# Reading side-chain substitutions in a minibinder against a bacterial metal-binding protein

The target is a bacterial metal-binding protein, or possibly one domain of it. The site is built mostly from loops, with small contributions from helices and a strand.

Target sequence: MLHRRAVLALGLLALAPRRAWAAAPDIDVYSDPSCGCCGAWVRHLEANGFRVRTHDLAADALAALKRARGITDALASCHTALVGGYVVEGHVPAADIRRLIAENAPARGLTVPGMPGGSPGMEGAPRERFDVLLIDLRGGTRPYATY

Starting design, a 94-residue minibinder: SLKELYAKYKFMIFKALSFFLMQSRKDPSWKKLYLAFWEFYKRAKRGIATLRDIRRIKRKIRRYARKDKKKRKRLEKILRELDEYEREHKRVIQ

The binder's first helix lies across target segments around Cys37, Ser77 and Met115, while its second helix follows the stretch from Met115 to Glu128. All structures and binding effects described here come from computational prediction, not from laboratory measurement.

Each variant makes one substitution in the current lead, meaning the best design so far, and is compared with it. The starting design is the first lead.

## 1. M22T

Binder Met22, in the first helix, rests against target Gly36. On this prediction, M22T would make binding about the same, so it is not kept. The shorter threonine only grazes Gly36, and elsewhere binder Lys42 loses its salt bridge to target Glu128. The methionine's contact probably contributes little.

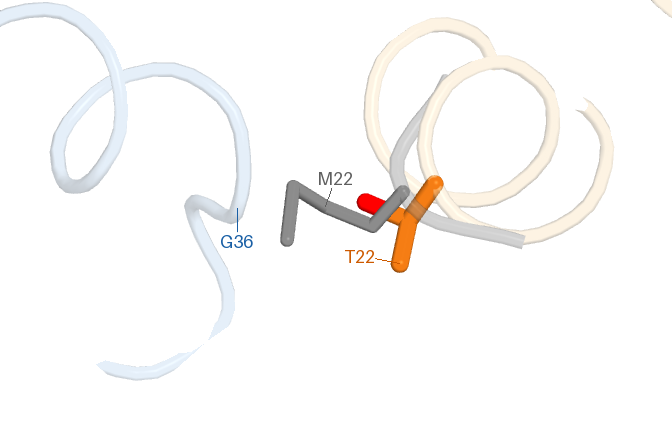
M22T is shown beside target Gly36, with the old side chain in gray, the new one in orange and the target in blue. Dashes in these pictures mark polar contacts in a single prediction; only those that persist from model to model count as bonds in the text.

## 2. S18L

Binder Ser18, in the first helix, sits against target Cys35, Gly36 and Cys37 and hydrogen-bonds to the backbone of Gly36 and Cys37. With S18L, the binder is predicted to hold the target less firmly, and serine stays. The modelled complex is too uncertain to show new contacts. Leucine is larger and has no hydroxyl, so it plausibly suits this close approach to the backbone poorly.

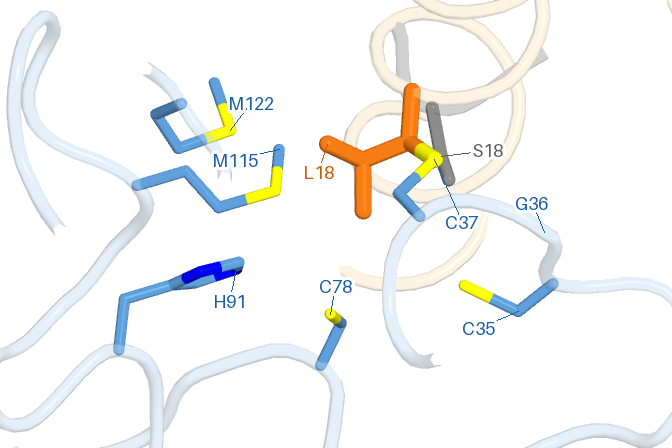
S18L is shown with target residues including Cys35, Gly36, Cys37 and His91.

## 3. S18I

This variant puts isoleucine in place of the same binder serine, the hydrogen-bond partner of target Gly36 and Cys37. The computed verdict on S18I is reduced binding, and the current lead stands. Again no reliable placement emerges. Isoleucine branches nearer the main chain than leucine, so their shared bulk and lack of polarity are likelier causes than their exact shape.

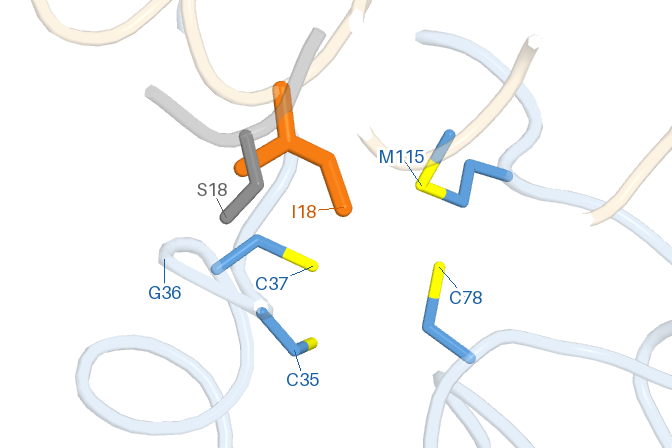
S18I is shown with target Cys35, Gly36, Cys37, Cys78 and Met115.

## 4. Y41F

Binder Tyr41, in the second helix, lies against target Met115 and hydrogen-bonds to its backbone. Against the target, Y41F is expected to make for an essentially unchanged binder, so tyrosine remains. Phenylalanine keeps the Met115 contact but lacks the hydroxyl needed for the bond. This suggests that the ring does most of the work.

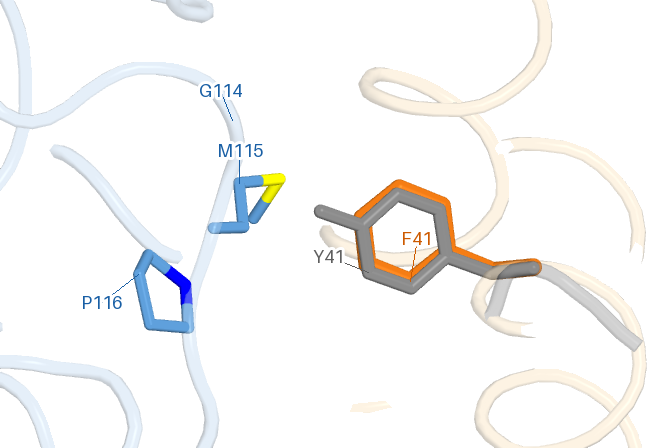
Y41F is shown with target Gly114, Met115 and Pro116.

## 5. K45H

Binder Lys45, in the second helix, only brushes target Pro113. In the model, K45H appears to have no real effect on binding, and it is not carried forward. Histidine finds no consistent partner on the target. With so marginal a contact in the current lead, there is probably little to lose.

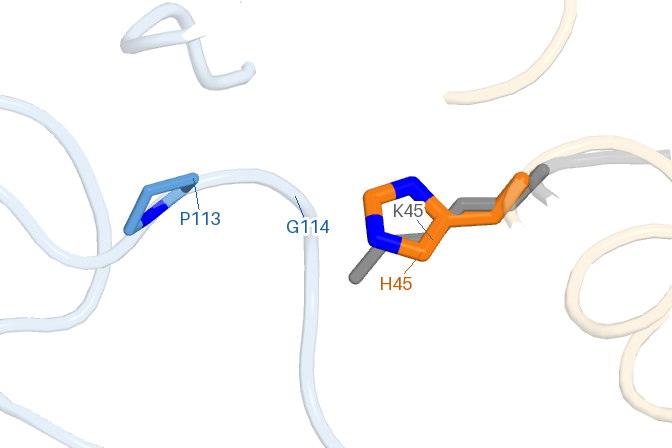
K45H is shown near target Pro113 and Gly114.

## 6. F14Y

Binder Phe14, in the first helix, nestles among target Ser77, Cys78, Gly114 and Met115. On this prediction, F14Y would leave binding much as it is, and phenylalanine stays. Tyrosine retains those contacts and adds a hydrogen bond to the backbone of target Ala76. That bond may only repay the cost of taking the hydroxyl out of water.

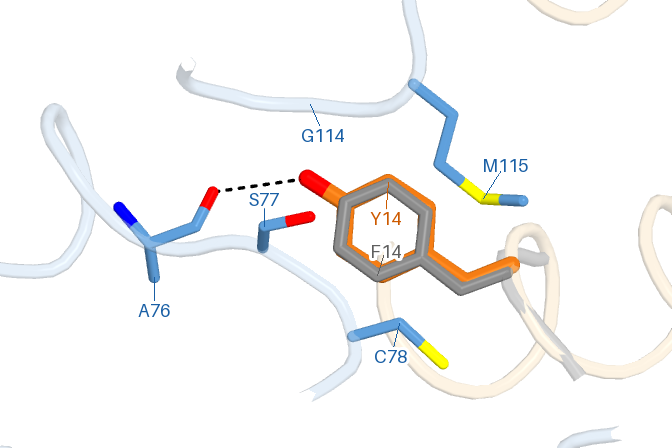
F14Y is shown among target Ala76, Ser77, Cys78, Gly114 and Met115.

## 7. W38F

Binder Trp38, in the second helix, contacts target Gly117, Ala125 and Pro126. With W38F, the binder is predicted to hold the target far more firmly, and this variant becomes the current lead.

Phenylalanine keeps those neighbours and also reaches target Met122. Meanwhile, the salt bridge to target Glu128 passes from binder Lys42 to Lys45. The smaller ring may let the helix settle more comfortably against the loop, which would explain how a side chain can shrink yet gain a partner.

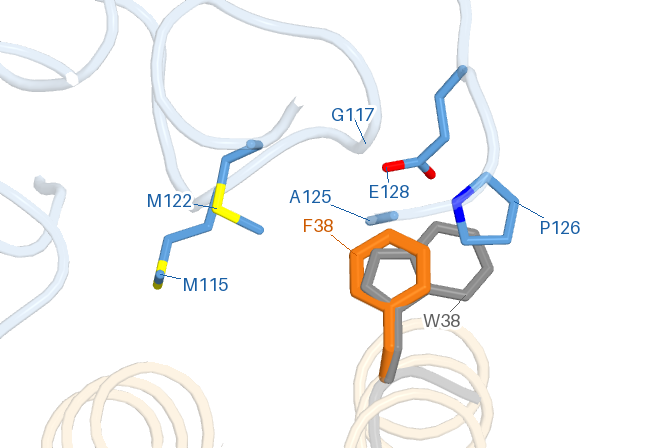
W38F is shown with target residues including Gly117, Met122, Ala125 and Pro126.

## 8. K45R

In the current lead, binder Lys45 now forms a salt bridge with target Glu128. The computed verdict on K45R is improved binding, so it joins W38F. Arginine pairs with the same glutamate, and the contacts alone do not explain the gain. Its broad, flat guanidinium group may meet the carboxylate with better geometry than lysine's amine does.

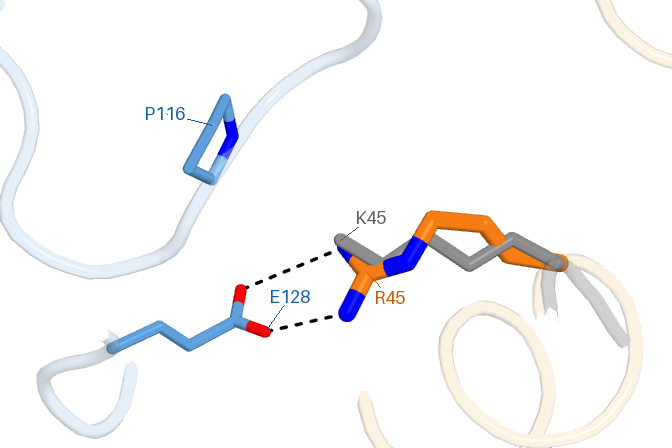
K45R is shown with target Pro116 and Glu128.

## 9. F11M

Binder Phe11, in the first helix, leans on target Ala76. Against the target, F11M makes for a binder of about the same predicted strength, and it is not adopted. Methionine makes only glancing contact with target Lys66, Ser77 and Cys78. Since the looser fit costs nothing evident, the aromatic ring seems dispensable here.

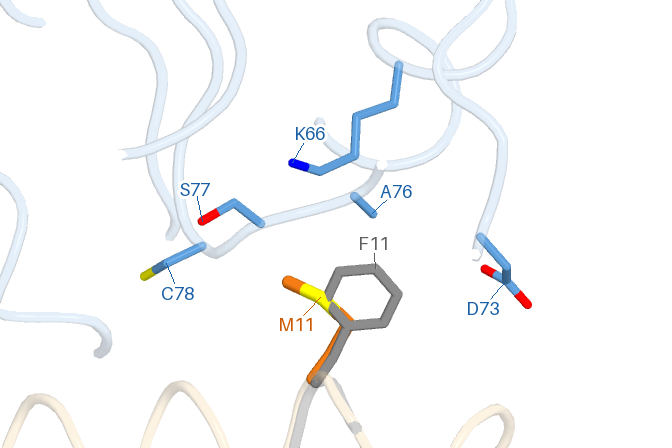
F11M is shown with target Lys66, Asp73, Ala76, Ser77 and Cys78.

## 10. K10Q

Binder Lys10, in the first helix, lies along target Asp73 and hydrogen-bonds to its backbone. In the model, K10Q appears to improve binding, and it enters the current lead alongside W38F and K45R.

Glutamine keeps the hydrogen bond and gives up the remaining contact, so the reason for the gain is not obvious. Lysine shows no salt bridge with this aspartate, and a neutral amide may supply the same bond while shedding water more easily.

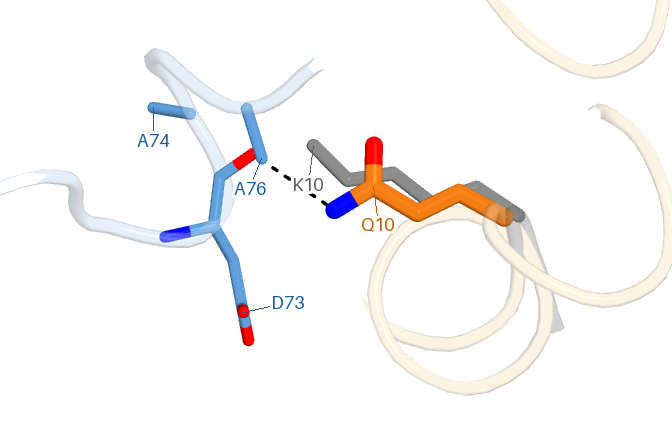
K10Q is shown with target Asp73, Ala74 and Ala76.

## 11. S18M

Binder Ser18 still hydrogen-bonds to the backbone of target Gly36 and Cys37, and sits against Cys37. On this prediction, S18M would make binding far weaker, so serine is retained.

Methionine touches target Cys37 and Met115, but the serine's hydrogen bonds disappear. Elsewhere, binder Arg74 loses its bond to the backbone of target Ser34, while binder Lys15 gains one to that residue. As with leucine and isoleucine, nonpolar bulk seems a poor replacement for a small hydrogen-bonding group.

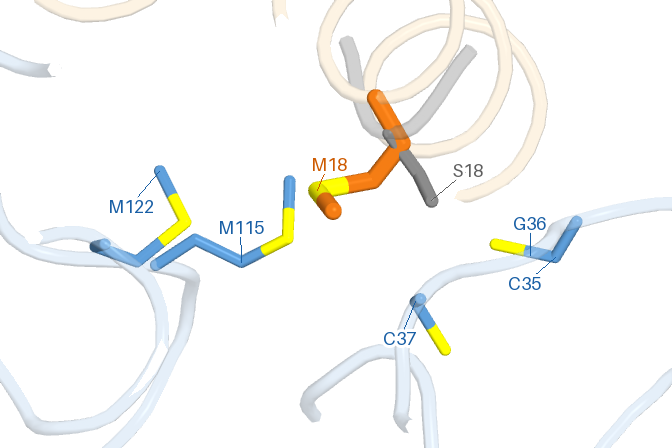
S18M is shown with target Cys35, Gly36, Cys37, Met115 and Met122.

## 12. Y41W

Binder Tyr41 continues to meet target Met115 through close contact and a backbone hydrogen bond. With Y41W, the modelled binder holds the target much less firmly, and the substitution is dropped.

Tryptophan spreads over target Gly114, Met115 and Pro116 without the hydrogen bond, and binder Tyr34 loses touch with target Gly124. Phenylalanine also lacks that bond and is tolerated in the starting design, so size is the likelier problem. The larger ring may nudge the second helix out of place.

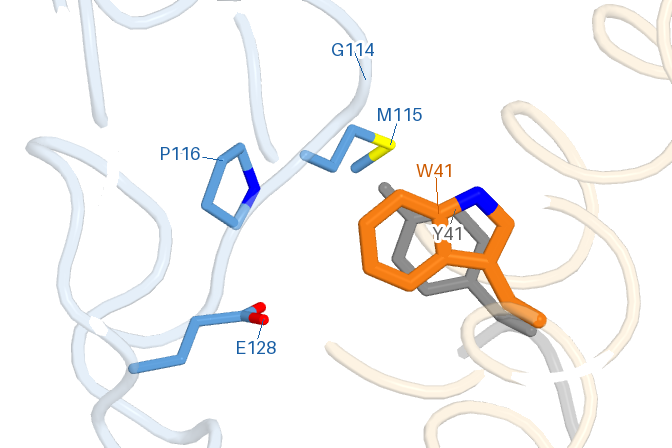
Y41W is shown with target Gly114, Met115, Pro116 and Glu128.

## 13. F14K

The ring of binder Phe14 spans target Ser77 and Cys78 on one loop and Gly114 and Met115 on another. The computed verdict on F14K is greatly reduced binding, leaving the current lead as it is. The binder cannot be placed with certainty, so lysine's contacts are unknown. Given that tyrosine is tolerated, this largely uncharged patch probably prefers an aromatic ring to a flexible, charged chain.

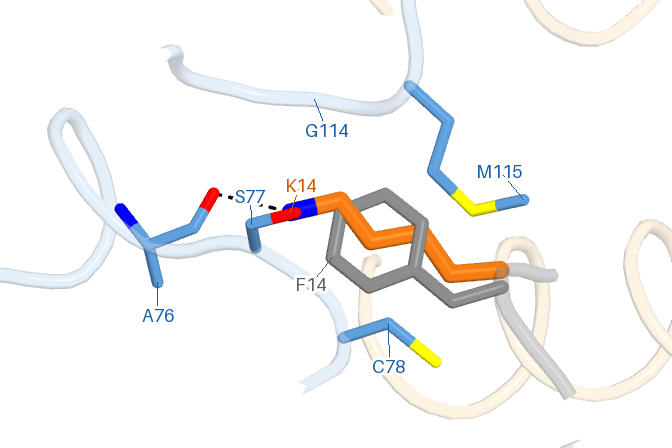
F14K is shown with target Ala76, Ser77, Cys78, Gly114 and Met115.

## 14. Q10Y

Binder Gln10 hydrogen-bonds to the backbone of target Asp73. Against the target, Q10Y is predicted to make for a worse binder, so glutamine stays.

Tyrosine rests on target Asp73 and Ala76 but does not form the bond. Binder Phe11 shifts from target Lys66 and Ala76 to Asp32 and Leu62, and binder Lys15 loses its salt bridge to Asp32. The lost polar interactions probably outweigh the ring's added contact.

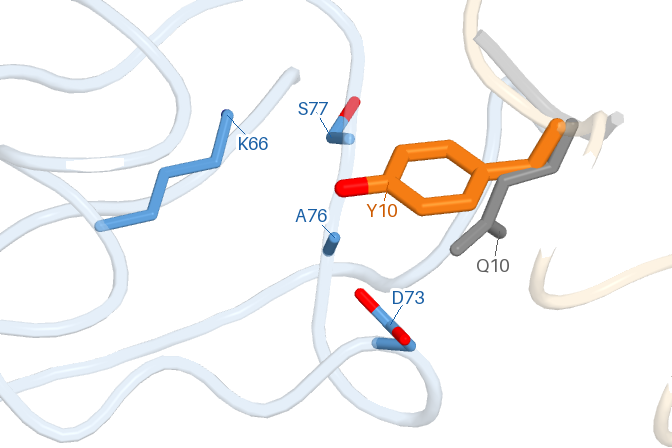
Q10Y is shown with target Lys66, Asp73, Ala76 and Ser77.

## 15. L21V

In the current lead, binder Leu21 of the first helix just skims target Gly121 and Met122. L21V appears to have little or no effect on computed binding, and leucine remains. Valine contacts target Cys37 instead. One modest nonpolar contact seems to stand in for another.

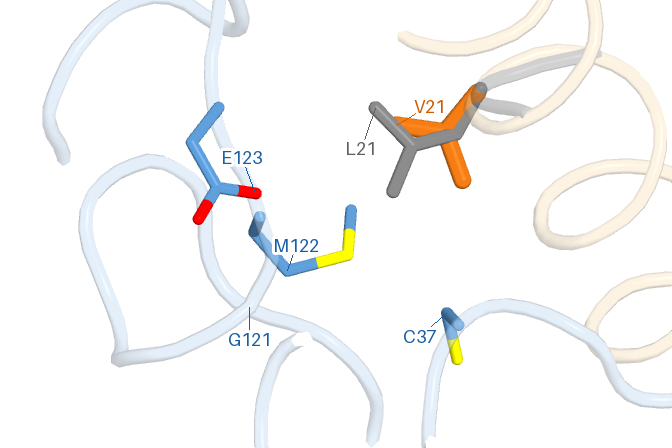
L21V is shown with target Cys37, Gly121, Met122 and Glu123.

## 16. F11I

Binder Phe11 lies against target Lys66 and Ala76 in the current lead. On this prediction, F11I would make no appreciable difference to binding, and it is not kept. Isoleucine has only a faint contact with target Ser77. Together with the methionine result, this suggests that the position accepts hydrophobic side chains of varied shape.

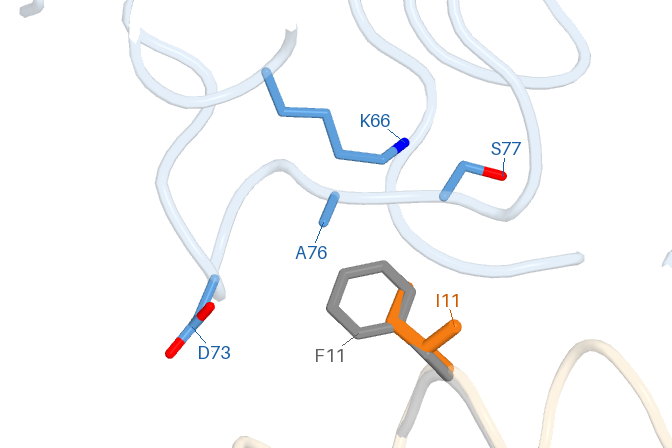
F11I is shown with target Lys66, Asp73, Ala76 and Ser77.

## 17. Y34F

Binder Tyr34, in the second helix, covers target Gly124 and Ala125 and hydrogen-bonds to the Ala125 backbone. With Y34F, the binder is expected to hold the target more firmly, and the variant becomes the current lead.

Phenylalanine keeps the same neighbours without the hydrogen bond, and binder Ala7 comes into contact with target Asp73. The hydroxyl may cost more to pull from water than its bond returns, or removing it may let the binder sit a little differently. The contacts do not settle which.

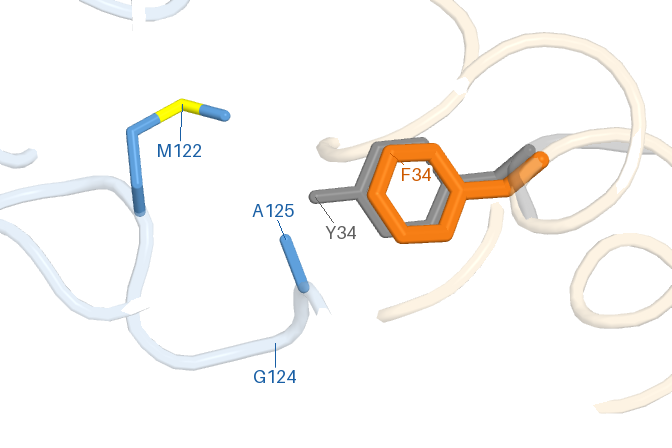
Y34F is shown with target Met122, Gly124 and Ala125.

## The final design and what the target wants

The best design overall is variant 17, which carries K10Q, Y34F, W38F and K45R. Its predicted binding is far better than that of the starting design, and its interface is modelled with confidence.

Final sequence: SLKELYAKYQFMIFKALSFFLMQSRKDPSWKKLFLAFFEFYKRARRGIATLRDIRRIKRKIRRYARKDKKKRKRLEKILRELDEYEREHKRVIQ

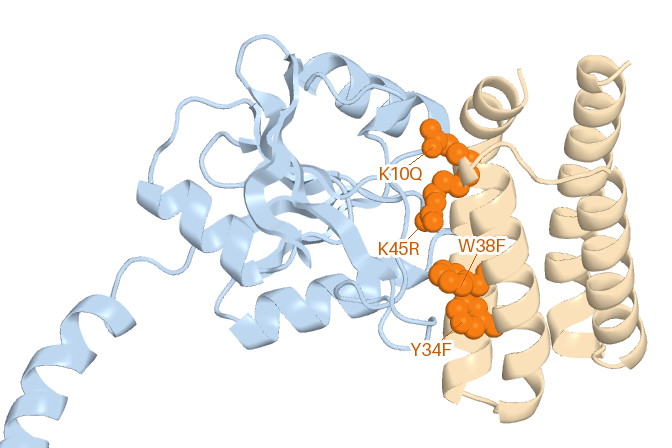
The whole final complex is shown with the target in pale blue, the binder in pale orange and the side chains that differ from the start as orange spheres.

Along the binder's first helix, the predictions favor an aromatic ring at position 14, between the target loops bearing Cys78 and Met115. They favor serine at 18, bonded to the backbone of target Gly36 and Cys37, and glutamine at 10, bonded to that of Asp73. Binder positions 11, 21 and 22 tolerate the substitutions tried. Binder Lys15 and Arg25 form salt bridges with target Asp32 and Glu123, although no variant tests them directly.

Along the second helix, the predictions favor phenylalanine at 34 and 38, against the target loop around Ala125. Position 41 takes tyrosine or phenylalanine beside target Met115, and with Phe38 in place, arginine at 45 is the preferred partner for target Glu128. A well-fitted ring seems to matter more at these aromatic positions than an extra hydrogen bond.

The choices to avoid, on these predictions, are bulky nonpolar residues at binder position 18, lysine at 14, tyrosine at 10, and tryptophan at 38 or 41.